The binder covers a stretch of the bacterial chaperone IpgE centred on the exposed edge of a β-strand. An acidic turn lies at one end of that edge, a loop of nonpolar residues runs alongside it, and the neighbouring face of the sheet mixes hydrophobic and acidic side chains.

The target sequence is MEDLADVICRALGIPLIDIDDQAIMLDDDVLIYIEKEGDSINLLCPFCALPENINDLIYALSLNYSEKICLATDDEGGNLIARLDLTGINEFEDVYVNTEYYISRVRWLKDEFARRMKGY

The starting binder is RRRRKFFFDFDLSEYSTEEEKLEAMEKMREIQLKEGNVPRIYILTKDGDYYRLDKDGVKLLESAEERRRR

Structure prediction before any mutation:
């Protein structure tokens, strides 16, 4: 079975990378981390600063209720993070589809929270 | 267990030239080194150029033309 990190890189349209790499920026603006620890593998994206408005925090929590992608904050509480757990997905096509889905959702999340924090 | 330090304020979309983007990449590299991080960031620009930013510098790994052939 192909290494999941290699499949993820192919889905992103980038050359294979060392899985110890810290970050990948796509299309000038989307910063993604591939986190591999033991058997687990996760995609992580810090997509905005942690909102100061509690309604935006409640909104982020509401998105967790029905979405596959987990919204959380980092250890310092400085950012909203979008996490997708790819652990245990065995099929190349499923990894590919989930990676493309993740990129699409992160772009939407970044735009959505940027718009909300401008007050529109 | 290692704690990942995230940075989200690195964004190249406001720059119009590759020279400006390279300057921003070098600046981010310096910021990471000052914070005690060992940077390793892979960057695919909107024009399709693929770079690696690390402790040694900013390197073009694959041009947009080379990537179109894959």
């Amino acid at each position: 079975m192909e290494d999941l990190a290699d499949v993820i890189c192919r889905a992103l349209g980038i050359p294979l990378i060392d899985i110890d790499d810290q970050a990948i920026m796509l299309d000038d603006d989307v910063l993604i981390y591939i986190e591999k620890e033991g058997d687990s593998i996760n995609l992580l994206c810090p997509f905005c600063a942690l909102p100061e408005n509690i309604n935006d925090l409640i909104y982020a929590l509401s998105l967790n209720y029905s979405e596959k992608i987990c919204l959380a904050t980092d250890d310092e509480g400085g950012n909203l993070i979008a996490r997708l757990d790819l652990t245990g997905i065995n099929e190349f096509e499923d990894v590919y589809v989930n990676t493309e889905y993740y990129i699409s959702r992160v772009r939407w999340l970044k735009d959505e929270f940027a718009r909300r924090m401008k007050g529109y | 267990r290692r704690r990942r330090k995230f940075f989200f304020d690195f964004d190249l979309s406001e720059y119009s030239t590759e020279e400006e983007k390279l300057e921003a990449m070098e600046k981010m590299r310096e910021i990471q080194l000052k914070e005690g991080n060992v940077p390793r960031i892979y960057i695919l620009t909107k024009d399709g150029d693929y770079y690696r930013l690390d402790k040694d510098g900013v390197k073009l790994l694959e041009s947009a033309e080379e990537r179109r052939r894959r």

All structures and effects on binding described here come from computation, not from measurement.

At the start, the binder's first strand pairs with the target's edge, with Tyr42 and Leu44 making backbone hydrogen bonds along target residues 23 to 28. The binder's long N-terminal loop lies over the sheet. Each mutant is built from and compared with the parent sequence, meaning the best design so far.

The first mutant changes phenylalanine 6 to tyrosine and isoleucine 43 to phenylalanine, and is expected to bind about as well as the parent sequence. Binder Tyr6 stays against target Tyr33 and adds target Leu44, while strand position 43 rests on target Met25 with either side chain. The added bulk brings no evident gain.

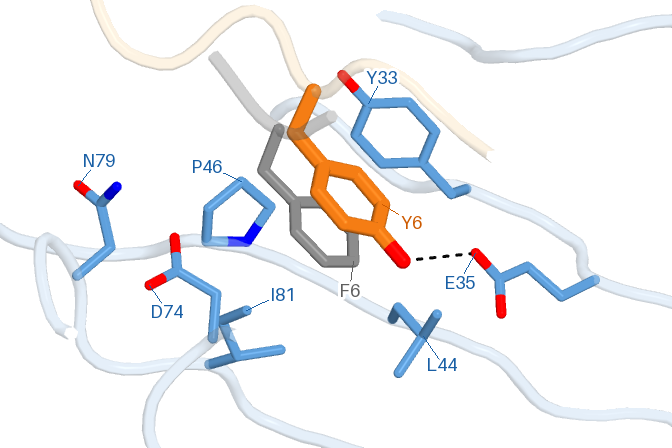
Phenylalanine 6 to tyrosine, with the old side chain in gray, the new one in orange, and target residues including Tyr33, Leu44 and Pro46 in blue. These views use one predicted model apiece and draw its polar contacts as dashes; the description keeps to bonds found in a majority of the models.

Changing arginine 1 to tyrosine, arginine 3 to tyrosine and isoleucine 43 to phenylalanine is computed to be neutral. Position 1 gives up its salt bridge to target Glu37, Tyr3 finds no lasting partner, and Phe43 again lies on target Met25. That salt bridge appears dispensable here.

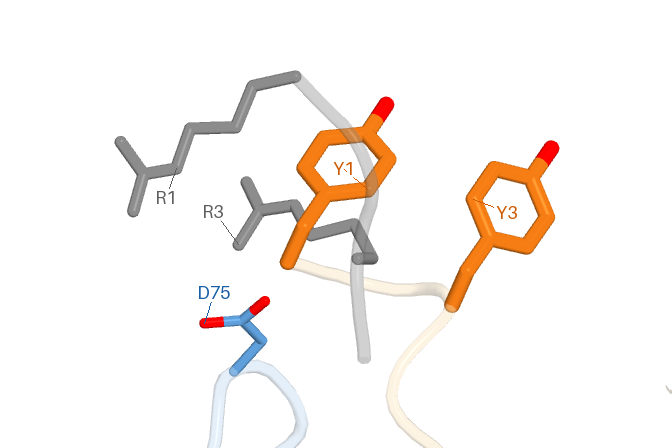
Arginine 1 to tyrosine and arginine 3 to tyrosine near target Asp75, with the old binder overlaid on the new pose.

Arginine 3 to tyrosine with tyrosine 42 to tryptophan is expected to help. Position 42 keeps its backbone pairing and its contact with target Ile17, but trades target Asp21 for Gln22 and Ile24. Binder Tyr3 only grazes target Asp75, so the more hydrophobic packing at 42 is a plausible, though unisolated, cause. Both changes carry forward.

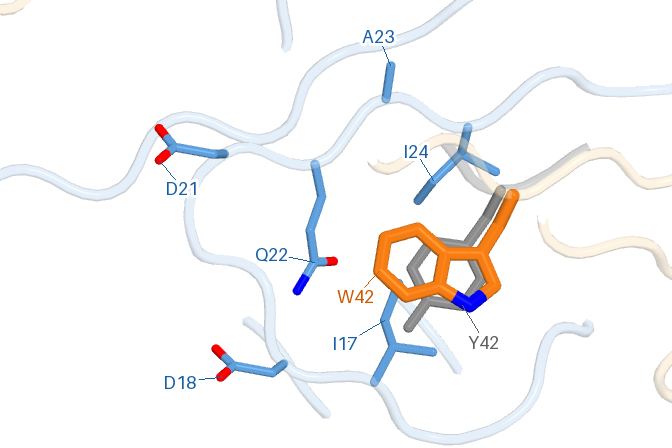
Tyrosine 42 to tryptophan beside target Ile17, Asp21, Gln22 and Ile24.

A mutant combining phenylalanine 7 to tyrosine, phenylalanine 8 to asparagine and isoleucine 41 to valine is expected to be a stronger binder. In the loop, Tyr7 touches target Ala23 as well as Leu31, and Asn8 keeps target Pro46 while exchanging Cys48 and Ala49 for a hydrogen bond to Asn79. Val41 remains on target Ala23, and binder Arg4 and Arg52 gain polar contacts with target Glu35 and Gln22. The more polar loop may sit better on this mixed surface. This becomes the parent sequence.

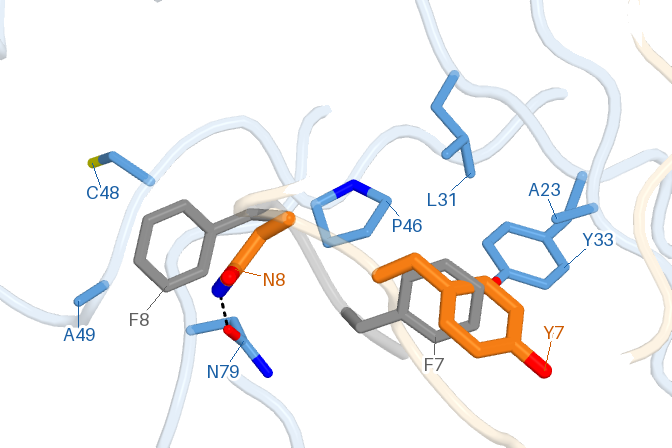
Phenylalanine 7 to tyrosine and phenylalanine 8 to asparagine, with target Ala23, Leu31, Pro46 and Asn79.

Arginine 1 to lysine plus arginine 40 to leucine is computed to be unfavorable. Position 1 has no stable contact either way. Just before the binder's strand, Leu40 still touches target Gln22 but lacks arginine's salt bridge to target Asp21 and backbone bond to Ala23, losses that probably account for the result.

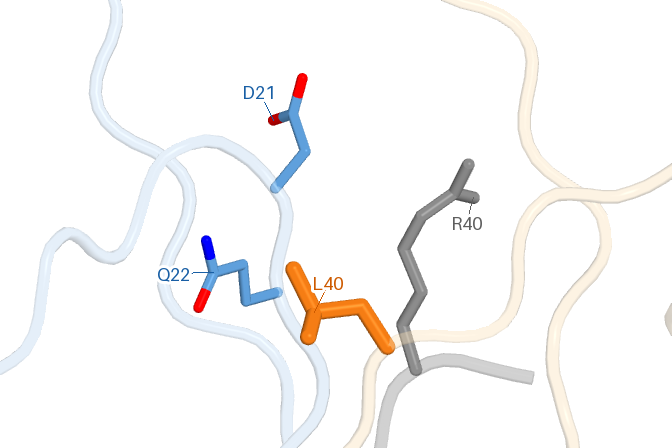
Arginine 40 to leucine next to target Asp21 and Gln22.

Together, phenylalanine 6 to leucine, tyrosine 7 to methionine and threonine 45 to histidine are expected to hurt badly. In the parent sequence, Phe6 covers target Tyr33, Pro46 and Ile81, Tyr7 covers target Ala23 and Leu31, and Thr45 skims the acidic turn. Losing both rings may unseat the loop, but the mutant cannot be placed reliably on the target.

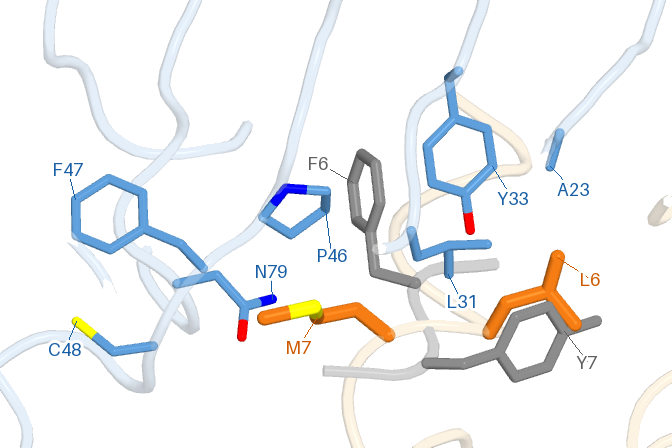
Phenylalanine 6 to leucine and tyrosine 7 to methionine, with target Ala23, Leu31, Tyr33 and Pro46.

With aspartate 11 to leucine and arginine 67 to tyrosine, the design is expected to be a much weaker binder. Asp11 ordinarily touches target Asp29 and pairs with target Lys110, while Arg67, in the second helix, bonds to the backbone of target Gly13. The new complex is too uncertain to show which change matters.

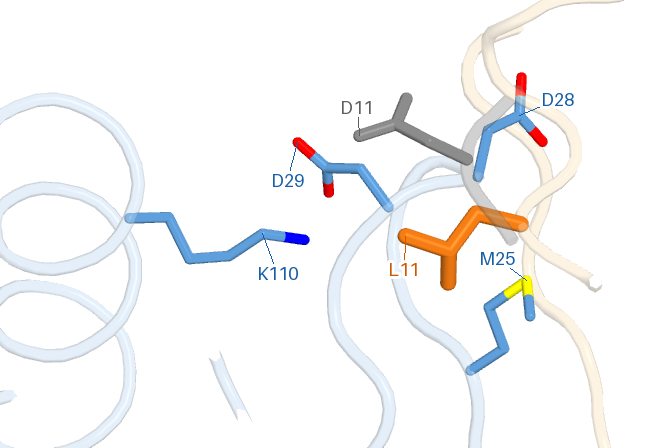
Aspartate 11 to leucine near target Asp28, Asp29 and Lys110.

Asparagine 8 to valine and aspartate 11 to valine are computed to be strongly unfavorable as a pair. The hydrogen bond to target Asn79 and the salt bridge to target Lys110 disappear, and neither valine packs closely. Branched, nonpolar side chains seem a poor match for at least one of these polar sites.

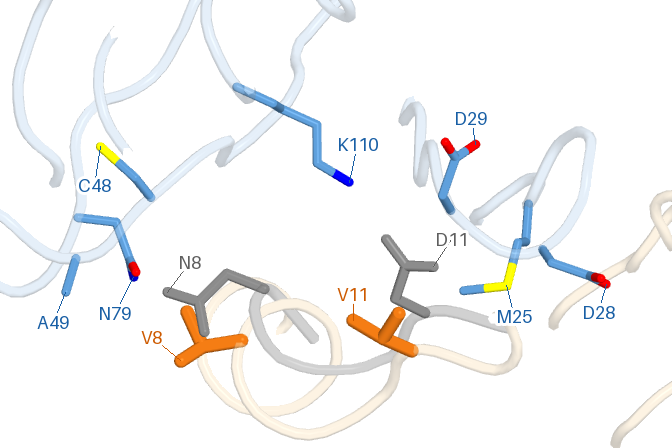
Asparagine 8 to valine and aspartate 11 to valine, with target Asp28, Asp29, Asn79 and Lys110.

Changing tyrosine 7 to alanine and isoleucine 43 to threonine is expected to hurt greatly. No trustworthy binding arrangement emerges. Both changes shrink side chains that cover hydrophobic target residues, Ala23 and Leu31 for position 7 and Met25 for position 43, so lost packing is a reasonable inference.

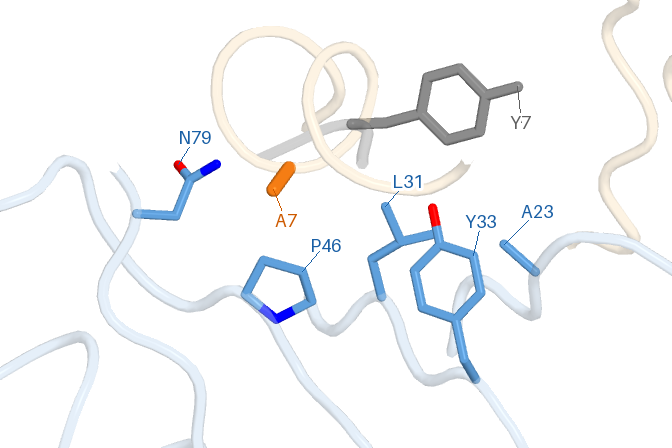
Tyrosine 7 to alanine, with target Ala23, Leu31 and Tyr33.

The mutant with tyrosine 7 to phenylalanine and lysine 46 to threonine is expected to be a weaker binder. Phe7 keeps target Leu31 and gains a backbone bond to target Tyr33, but leaves Ala23. Since Thr46 adds contact with target Asp28, the missing tyrosine hydroxyl is one suspect, and the loss of positive charge beside the acidic turn is another.

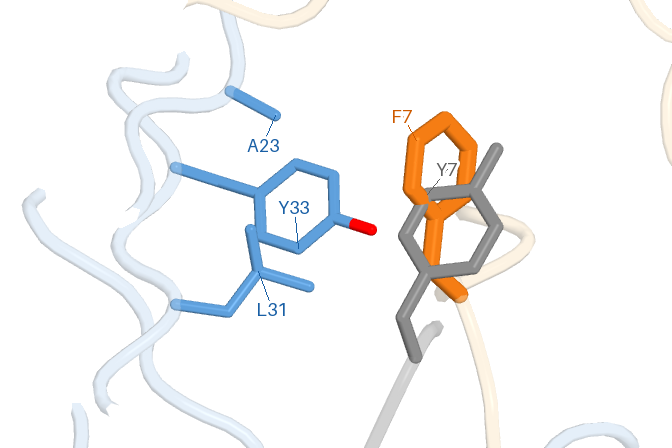
Tyrosine 7 to phenylalanine among target Ala23, Leu31 and Tyr33.

Tryptophan 42 to tyrosine with tyrosine 50 to phenylalanine is computed to be strongly favorable. The restored Tyr42 keeps the strand pairing and lies against target Ile17, Gln22 and Ile24. On the second strand, Phe50 reaches target Ile17 in addition to Ile14 and Pro15, suggesting that a ring without a hydroxyl suits this nonpolar loop. Elsewhere, binder Leu44 gains target Ile14 and binder Tyr3 settles on target Leu44 and Asp74, while binder Phe6 leaves target Tyr33 and Pro46. Both changes enter the parent sequence.

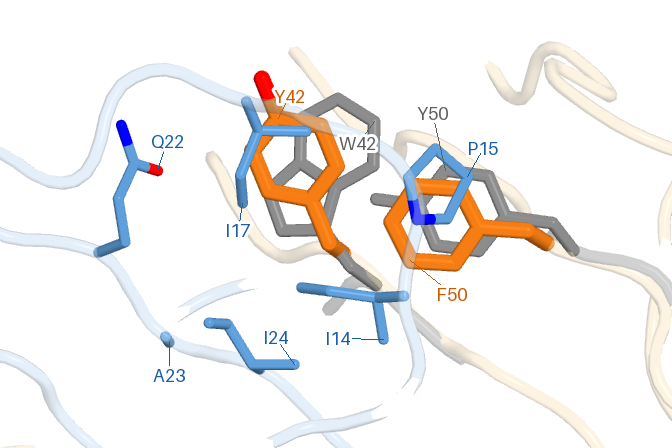
Tryptophan 42 to tyrosine and tyrosine 50 to phenylalanine, with target Ile14, Pro15, Ile17 and Ile24.

Lysine 5 to phenylalanine plus serine 13 to asparagine is expected to hurt considerably. Where lysine hardly meets the target, Phe5 covers its Tyr33, Leu44, Pro46 and Ile81; position 13 stays peripheral. However, binder Tyr7 loses target Ala23 and Leu31, so the new ring may gain its site by pulling the loop out of a better arrangement.

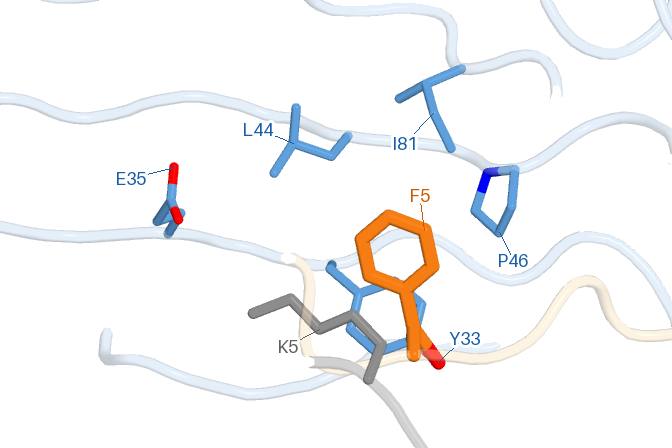
Lysine 5 to phenylalanine beside target Tyr33, Leu44, Pro46 and Ile81.

A mutant carrying arginine 2 to threonine and leucine 12 to proline is expected to be a weaker binder. Position 2 leaves target Glu35 and its salt bridge with Glu37 for a contact with Glu76. Position 12 loses target Met25 and the backbone bond to target Asp28, consistent with proline's constrained backbone and lack of an amide hydrogen.

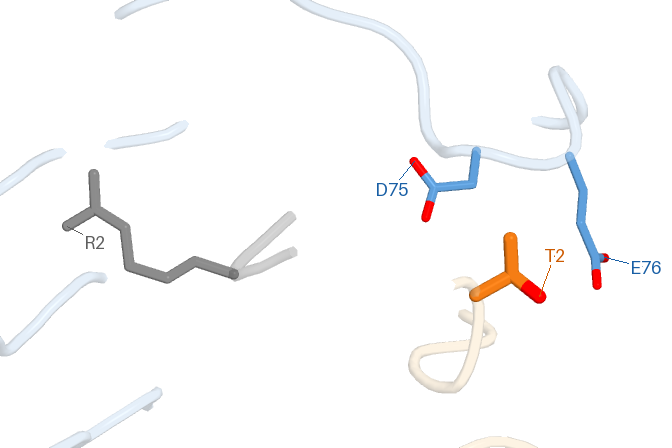
Arginine 2 to threonine near target Asp75 and Glu76, with the old binder overlaid on the new pose.

Arginine 2 to lysine with aspartate 11 to serine is expected to make little difference. The binder shifts, Lys2 pairs with target Asp21 instead of Glu37, and Ser11 only brushes the acidic turn. New polar contacts, including binder Arg1 with target Asp75, may offset packing lost by binder Tyr3 and Tyr7. Aspartate is evidently not essential at position 11.

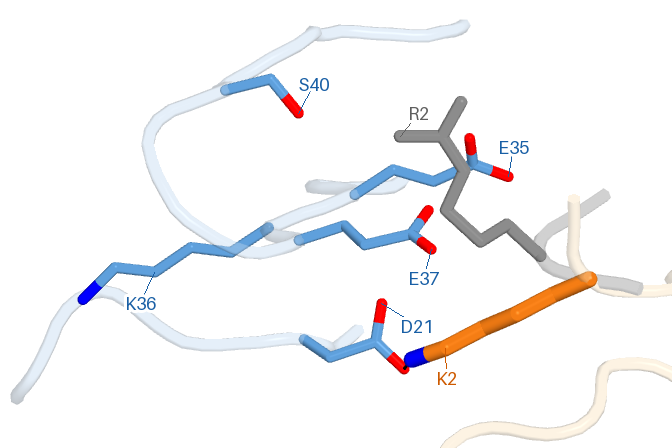
Arginine 2 to lysine, with target Asp21, Glu35 and Glu37.

Pairing arginine 2 to lysine with arginine 40 to proline is computed to be unfavorable. Lys2 again pairs with target Asp21, and Pro40 replaces a bond to that residue's backbone with contacts to target Gln22 and Ala23. These local contacts do not explain the decline, though binder Tyr7 leaving target Ala23 and Leu31 might.

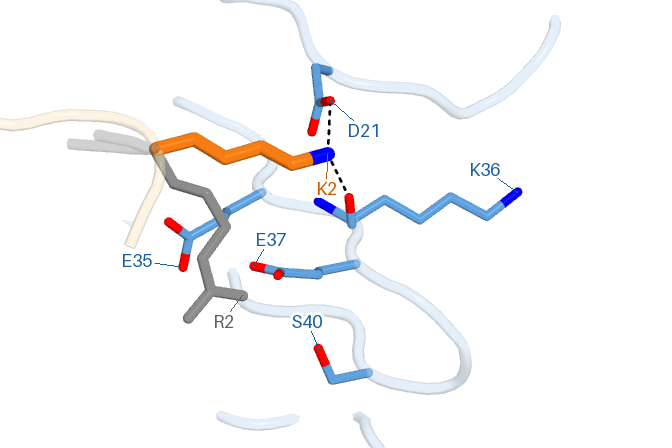
Arginine 2 to lysine among target Asp21, Glu35, Lys36 and Glu37.

The combination of lysine 5 to arginine, tyrosine 42 to isoleucine and phenylalanine 50 to leucine is expected to hurt. Position 5 remains marginal. Ile42 preserves the backbone pairing but swaps target Ile24 for Ile14, and Leu50 falls short of target Ile17. Aliphatic side chains may fill this patch less well than rings.

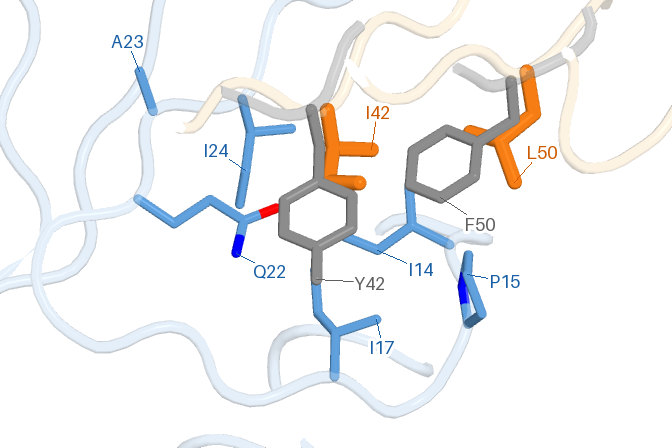
Tyrosine 42 to isoleucine and phenylalanine 50 to leucine, with target Ile14, Pro15, Ile17 and Ile24.

With tyrosine 3 to arginine and phenylalanine 50 to tyrosine, the mutant is expected to be a far weaker binder. Both changes restore starting residues. Position 3 lets go of target Leu44, Asp74 and Ile81, and position 50 loses target Ile17, so poorer packing at either site could be responsible.

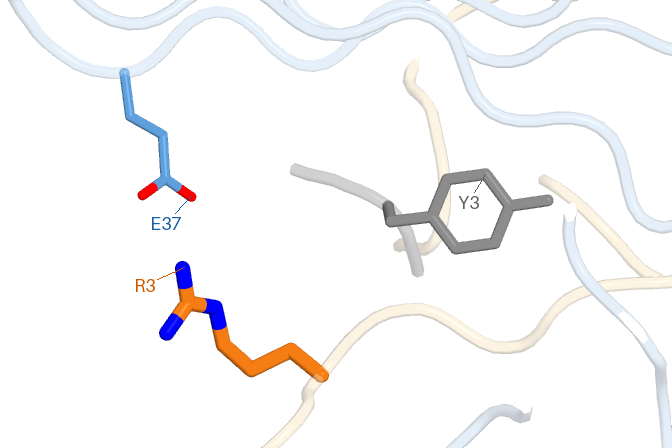
Tyrosine 3 to arginine near target Glu37, with the old binder overlaid on the new pose.

Changing tyrosine 7 to phenylalanine, aspartate 11 to lysine and leucine 12 to lysine is computed to be highly unfavorable. The binder moves, Phe7 makes only glancing contacts, and Lys11 has no consistent partner. Lys12 loses target Met25 and the backbone bond to target Asp28. Positive charge near the acidic turn apparently cannot replace a close fit.

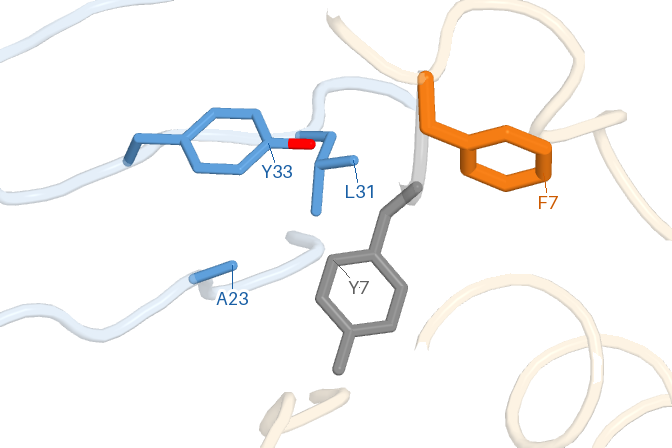
Tyrosine 7 to phenylalanine, with target Ala23, Leu31 and Tyr33.

Aspartate 11 to threonine plus phenylalanine 50 to arginine is expected to hurt severely. Thr11 exchanges contact with target Asp29 for a bond to the backbone of Asp28. Arg50 bonds to the backbone of target Gly13 but abandons Ile14, Pro15 and Ile17, probably a costly loss of hydrophobic burial.

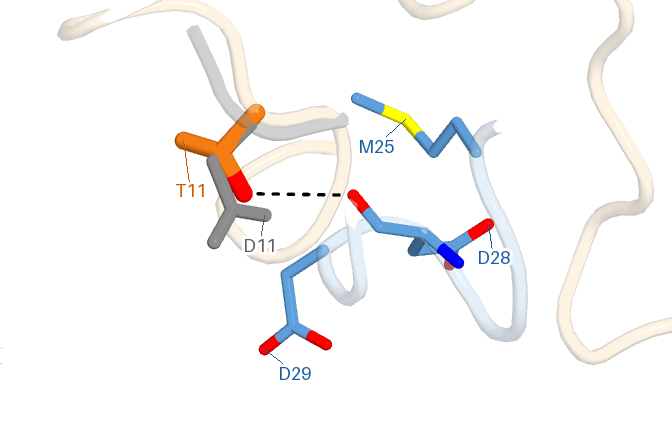
Aspartate 11 to threonine beside target Met25, Asp28 and Asp29.

The best design is the parent sequence established by tryptophan 42 to tyrosine and tyrosine 50 to phenylalanine: RRYRKFYNDFDLSEYSTEEEKLEAMEKMREIQLKEGNVPRVYILTKDGDFYRLDKDGVKLLESAEERRRR

Its net changes are arginine 3 to tyrosine, phenylalanine 7 to tyrosine, phenylalanine 8 to asparagine, isoleucine 41 to valine and tyrosine 50 to phenylalanine. It is expected to be a much stronger binder than the start, and its interface is modelled with confidence.

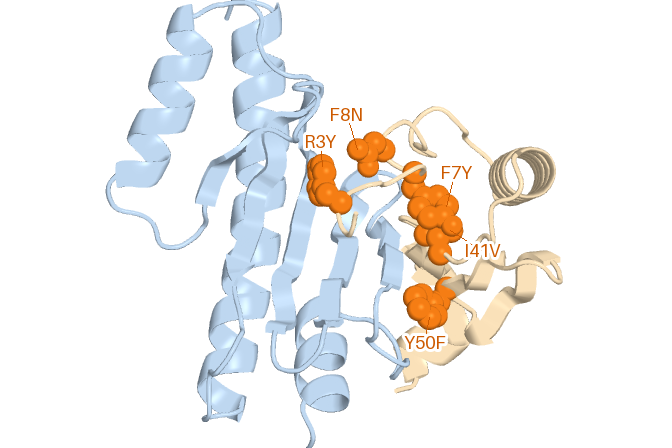
The whole final complex, with the target pale blue, the binder pale orange, and side chains that differ from the start as orange spheres.

Against IpgE, the predictions favor a binder strand paired with the target's edge through positions 42 and 44, with hydrophobic packing on both sides. On one side they favor aromatic rings, Tyr42 and Phe50, over target Ile14, Pro15, Ile17 and Ile24. On the other, they favor nonpolar residues such as binder Leu12 and Ile43 on target Met25, Tyr7 across target Ala23, Leu31 and Tyr33, and Tyr3 on target Leu44 and Ile81. Around the rim, they favor a basic residue at binder position 2, arginine at 40, asparagine at 8, and aspartate or serine at 11.

They disfavor shrinking the rings, placing charge on the hydrophobic patches, proline at 12 or 40, nonpolar side chains at 11, and new loop contacts that displace binder Tyr7. Because every mutant combines changes, these preferences for individual positions remain inferences.